# Side-chain swaps in a minibinder against a Streptomycetaceae SMI1/KNR4 family protein

Target sequence: MAEETIRSFERQHGVRLPGSYRAFVKEVADGGAGPDHGVLGLDEQVDEEDALHQLREEDRHAGFLAAPFPHTDAWPGPGREGSVEYSVQGSLVLGEQGCGTFSRLVVTGRNAGQVWTDDPVWGGLTPGPDFRAWYTAGLAVG

Starting minibinder (63 residues): SDPELEALFAELQEILKELRPPTAERIDRAARFNMRFPGRSLSVKRWVMRTLIRIAREARAAQ

A model of the two together, with the target as the first chain:
Amino acid sequence: MAEETIRSFERQHGVRLPGSYRAFVKEVADGGAGPDHGVLGLDEQVDEEDALHQLREEDRHAGFLAAPFPHTDAWPGPGREGSVEYSVQGSLVLGEQGCGTFSRLVVTGRNAGQVWTDDPVWGGLTPGPDFRAWYTAGLAVG
Amino acid sequence: SDPELEALFAELQEILKELRPPTAERIDRAARFNMRFPGRSLSVKRWVMRTLIRIAREARAAQ
């Protein structure tokens, strides 16, 4: 993806993309092959009936990506949560893992650059590695 | 207060009456959480509720 296109996205949403992900999108690919069912392109078109469409549209709302992602620890699900309220603000969906779970890239906040597992159906949010480590590990398995 | 989300929740509650208690309870908890939490758009909430309905129907068919 061209540097100016990346900068335009960053200006539009008021963010700086995490360095490992930004380098990937610029130098390697904007979406395509990757862990699980692949990596969704930053502006890739997704069928309106696809779950990824709904999640993508949510994270593109004004101010959503710029708001700090509030979690530092796993959010274990309804009835077992601590004091931090469930939120996926400050993150963008990277792709699906299958079985109703998704990989999300933290964009804004203390954990920017980490790839978390989101389970919107059953409720759950689990920390994971930095994007580079996450992507590299997925390639090594496959 | 979303009429579509309310209708989906009601539909799910009818299916849950036909499920074994452990399964019905787990799905009900997820559905009630989906209705309440503020950090998700209505379109995602509707998708989640439709998914829970599909899961409930499959569970009913399997028992």

The site on the target, an SMI1/KNR4 family protein from Streptomycetaceae, combined nonpolar and acidic patches. In the starting design, binder helix 2 lay against target loop residues Trp75, Pro78, Tyr86 and Trp122. Helix 3 covered target Ala51, Gln54, Leu55, Phe102 and the Pro120–Val121–Trp122 loop. Between these helices, binder Arg40 formed salt bridges with target Glu58 and Asp118.

All structures and binding outcomes came from a predictive model, and none was measured. Each swap was made on the best design so far, called the template, and compared with it.

## 1. Ala30 to Ile

Swapping binder Ala30 to Ile was predicted to be damaging. This helix 2 position still touched target Trp122 and now reached Pro78, while binder Arg40 gained target Val88. However, binder Leu52 lost its contact with Trp122, suggesting that the branched side chain disturbed the fit around that ring.

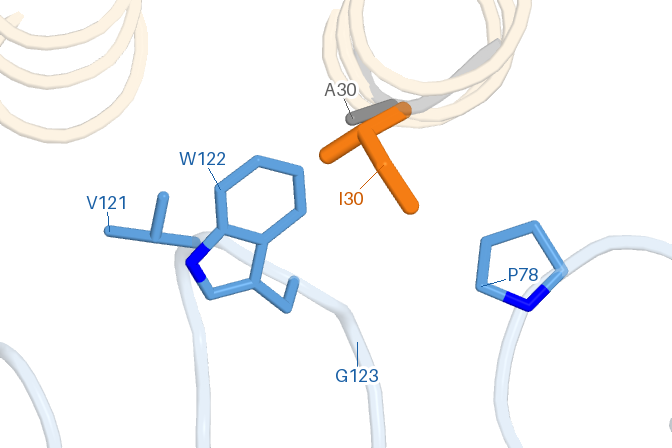
Binder Ala30 (gray) to Ile (orange), with target Pro78, Val121, Trp122 and Gly123 in blue. Each close-up shows one of several predicted models, with close polar atoms joined by dashes; the description keeps to bonds found in a majority of the models.

## 2. Val48 to Met

With Val48 to Met in helix 3, the binder ranked far lower. Both residues rested on target Pro120, so the contacts did not explain the drop. The longer, more flexible methionine may have fitted poorly in a space suited to valine.

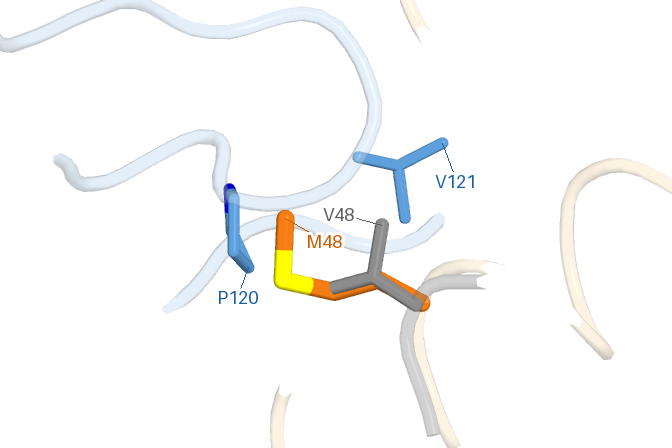
Binder Val48 to Met, with target Pro120 and Val121.

## 3. Ser41 to Asn

Ser41 to Asn, in the binder's loop, was predicted to be neutral, and serine stayed. Either residue lay against target Glu58 and hydrogen-bonded to it through the binder backbone, an interaction that probably depended little on the side chain.

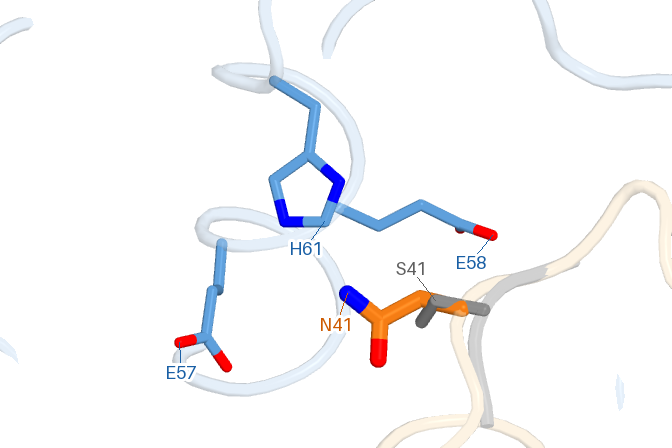
Binder Ser41 to Asn, with target Glu57, Glu58 and His61.

## 4. Trp47 to Leu

Trp47 to Leu gave a much poorer predicted binder. From helix 3, the tryptophan had spanned target Ala51, Phe102, Pro120 and Val121. The leucine variant could not be placed reliably, so its contacts were unknown, but a small aliphatic group was unlikely to cover the same surface as an indole.

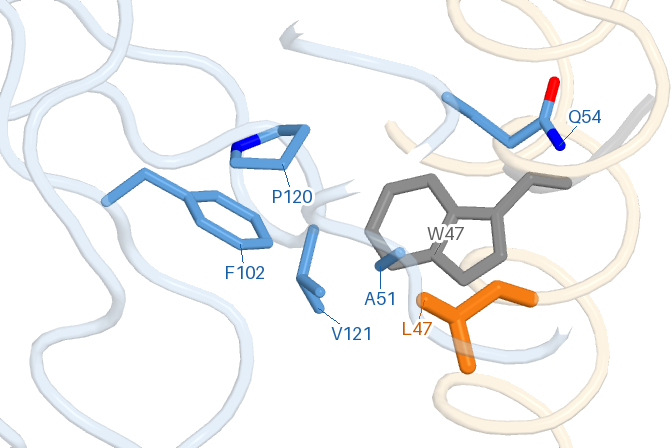
Binder Trp47 to Leu, with target Ala51, Gln54, Phe102, Pro120 and Val121.

## 5. Met49 to Leu

Binder Met49 to Leu was predicted to be tolerated, leaving the template unchanged. Neither side chain at this helix 3 position touched the target consistently, which fitted the lack of effect.

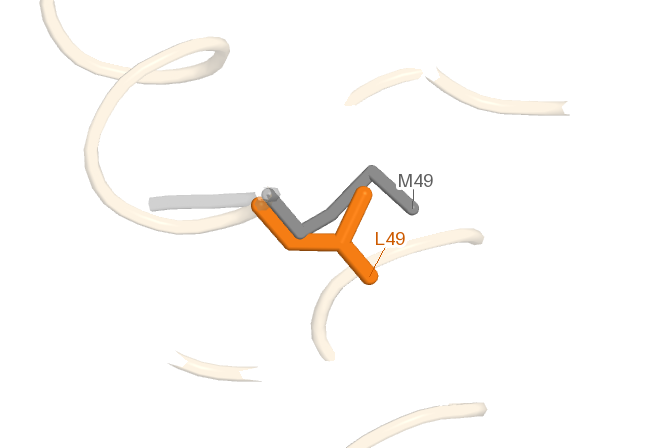
Binder Met49 to Leu, with no target residue near enough to draw.

## 6. Arg29 to Ile

Binder Arg29 to Ile ranked higher, and this design became the template. Old and new residues both leaned from helix 2 onto target Pro78. A compact hydrocarbon side chain plausibly suited the nonpolar proline ring better than a long, charged one.

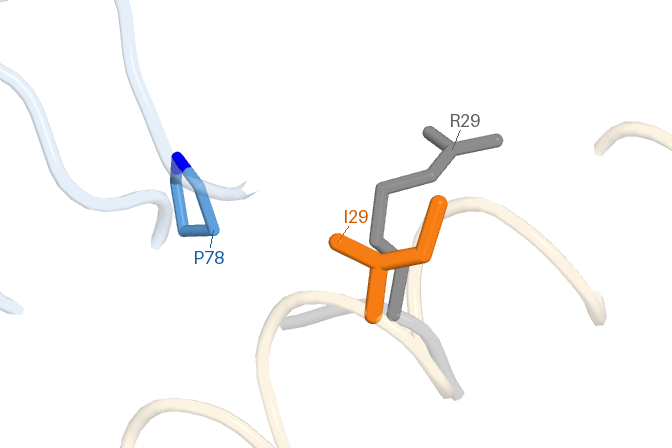
Binder Arg29 to Ile, with target Pro78.

## 7. Ala30 to Ile

Repeated alongside Ile29, binder Ala30 to Ile was predicted to be strongly deleterious. Contact with target Trp122 persisted. Elsewhere, binder Arg40 gained a hydrogen bond to target Tyr86 and contact with Val88, but also approached the positively charged target Arg104. The result on both templates suggested that there was little room for bulk beside Trp122.

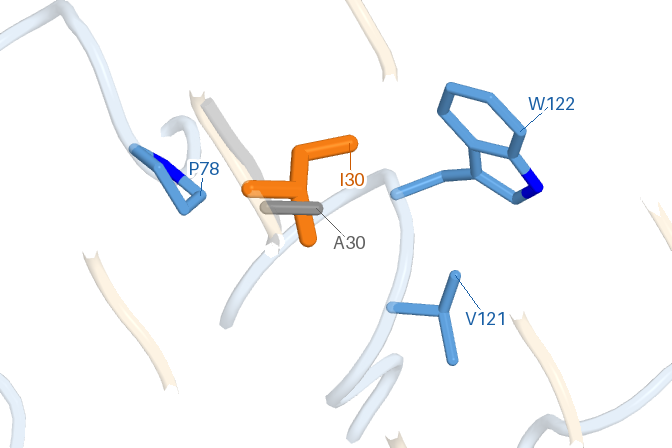
Binder Ala30 to Ile, with target Pro78, Val121 and Trp122.

## 8. Arg40 to Pro

The binder loop swap Arg40 to Pro ranked far below the template. Arginine had formed a salt bridge with target Glu58, which proline only grazed. Losing the charge pair was a likely cost, and proline may also have distorted the loop.

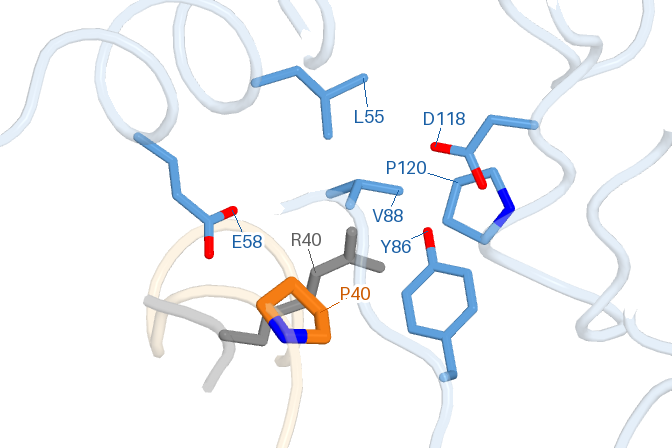
Binder Arg40 to Pro, with target Glu58, Tyr86, Asp118 and their neighbors.

## 9. Arg40 to Tyr

Arg40 to Tyr made a poorer predicted binder. Tyrosine settled against target Leu55, Tyr86, Val88 and Pro120 and hydrogen-bonded to Tyr86 and Asp118. Binder Ser41 gained a hydrogen bond to target Glu58, while binder Ser43 lost its bond to target Gln54. The new contacts apparently did not make up for the missing salt bridge to Glu58.

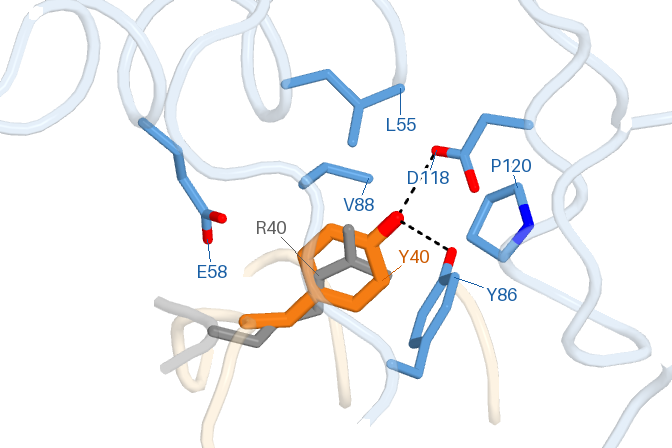
Binder Arg40 to Tyr, with target Leu55, Glu58, Tyr86, Val88, Asp118 and Pro120.

## 10. Ile55 to Phe

In binder helix 3, Ile55 to Phe was predicted to be deleterious. The ring kept the contact with target Trp122 and added Val121. Binder Arg40 gained packing and a hydrogen bond with target Tyr86, whereas binder Ser43 lost its bond to target Gln54. These mixed changes offered no clear cause.

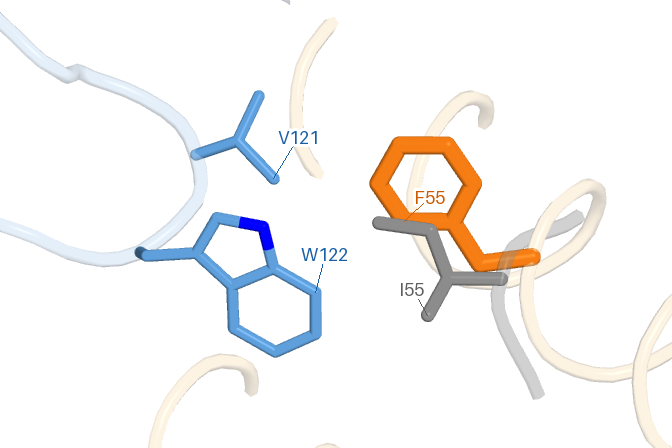
Binder Ile55 to Phe, with target Val121 and Trp122.

## 11. Ser43 to Asn

Binder Ser43 to Asn ranked about level with the template and was not kept. The helix 3 serine had hydrogen-bonded to target Gln54, which asparagine scarcely reached. That bond therefore seemed to contribute little.

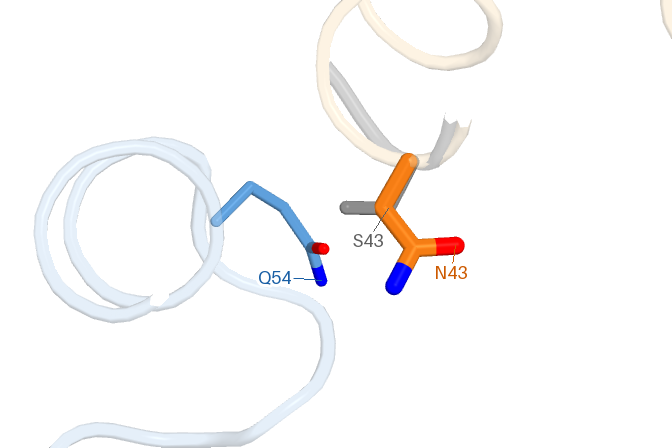
Binder Ser43 to Asn, with target Gln54.

## 12. Arg40 to Lys

Swapping binder Arg40 to Lys was predicted to be damaging. Lysine gave up the salt bridge with target Glu58 and instead hydrogen-bonded to the backbone of target Pro120. Positive charge alone appeared insufficient, perhaps because pairing with Glu58 needed arginine's reach and broad guanidinium group.

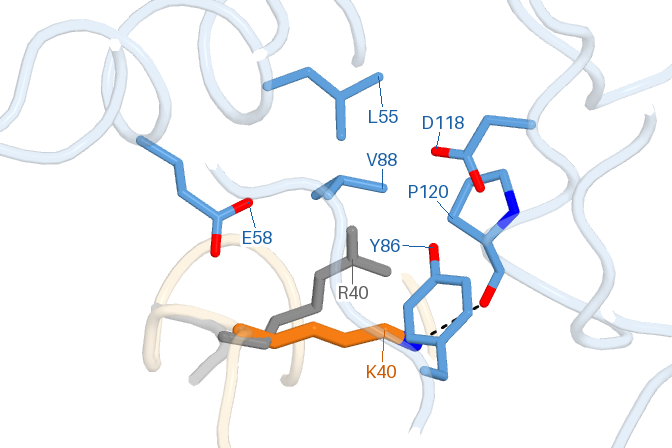
Binder Arg40 to Lys, with target Glu58, Asp118, Pro120 and their neighbors.

## 13. Asn34 to His

Asn34 to His gave a better predicted binder and joined Ile29 in the template. The helix 2 asparagine had made no lasting target contact, whereas histidine hydrogen-bonded to the backbone of target Pro120 and Val121. Binder Arg40 also gained a hydrogen bond to target Tyr86 and packing against Tyr86 and Val88. The imidazole probably helped by satisfying polar backbone groups in an otherwise nonpolar loop.

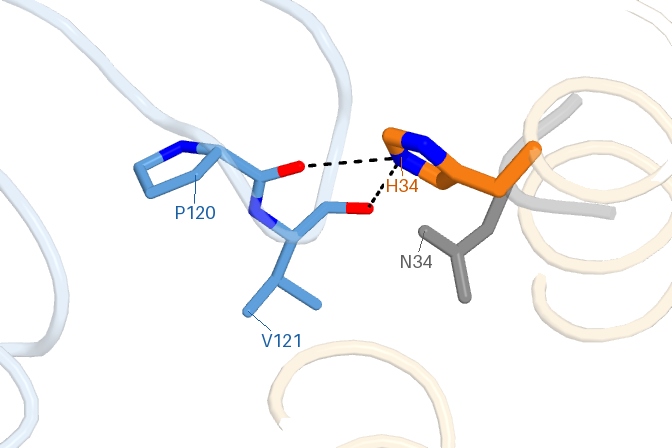
Binder Asn34 to His, with target Pro120 and Val121.

## 14. Arg26 to His

The predicted effect of binder Arg26 to His was neutral, so arginine remained. It had rested on target Trp122 from helix 2, while histidine only brushed the ring, suggesting that this contact was dispensable.

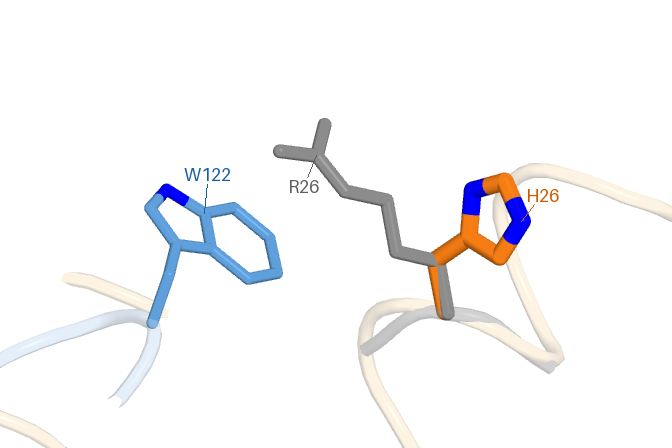
Binder Arg26 to His, with target Trp122.

## 15. Thr51 to Phe

Binder Thr51 to Phe was predicted to be severely damaging. Both side chains met target Val121, but binder Ser43 lost the hydrogen bond it made to target Glu57 in this template. The large ring may have pushed helix 3 out of position, although the contacts did not establish this.

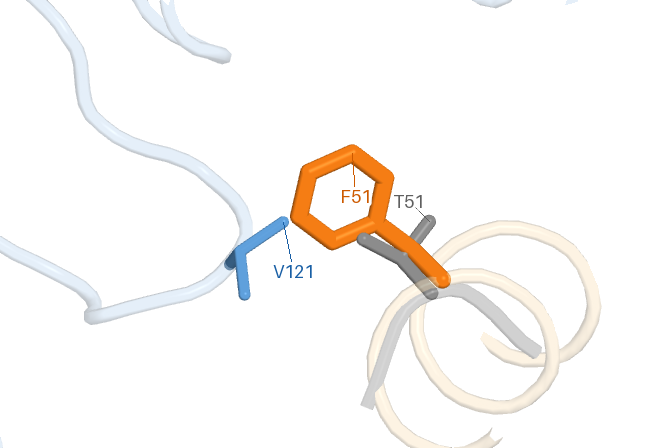
Binder Thr51 to Phe, with target Val121.

## 16. Trp47 to Tyr

The binder ranked lower with Trp47 to Tyr. Tyrosine retained target Ala51 but lost Phe102, Pro120 and Val121. Together with the leucine result, this suggested that the patch called for the full breadth of tryptophan's fused rings.

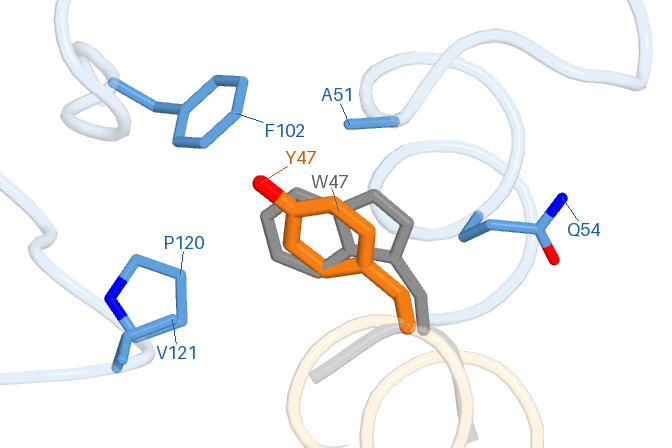
Binder Trp47 to Tyr, with target Ala51, Gln54, Phe102, Pro120 and Val121.

## Final design

The best design carried Arg29 to Ile and Asn34 to His. It ranked far higher than the starting design, and its interface was predicted with confidence.

Final sequence: SDPELEALFAELQEILKELRPPTAERIDIAARFHMRFPGRSLSVKRWVMRTLIRIAREARAAQ

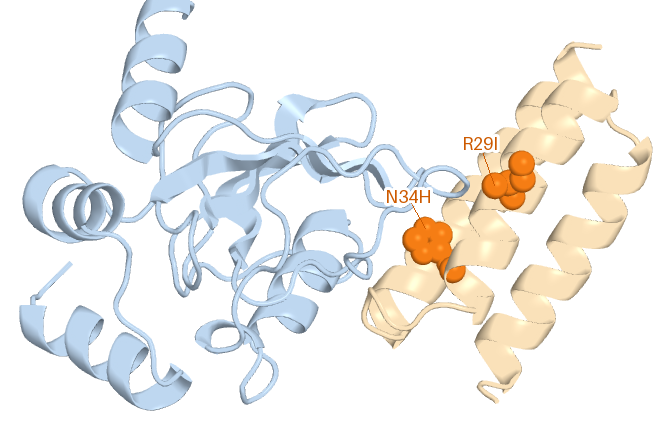
The final complex, with the target pale blue, the binder pale orange and the changed side chains, Ile29 and His34, as orange spheres.

## What this target wants from a binder

The predictions favored a binder anchored by Trp47 and Arg40. Tryptophan covered the nonpolar patch of target Ala51, Phe102, Pro120 and Val121, and arginine paired with target Glu58 and Asp118 beside Tyr86. They also favored a nonpolar isoleucine at binder position 29, against target Pro78, and a hydrogen-bonding histidine at 34, facing the backbone of target Pro120 and Val121. Binder Ile27, Phe33, Val44 and Leu52 supplied further nonpolar contacts but were never varied.

Around the target's Pro120–Trp122 loop, the predictions preferred binder Ala30, Val48, Thr51 and Ile55 to the larger residues tried, while positions 26, 41, 43 and 49 each tolerated their one swap. The changes to avoid, by these predictions, were shrinking Trp47, replacing Arg40 even with lysine, and adding nonpolar bulk against that loop, even where it brought new contacts.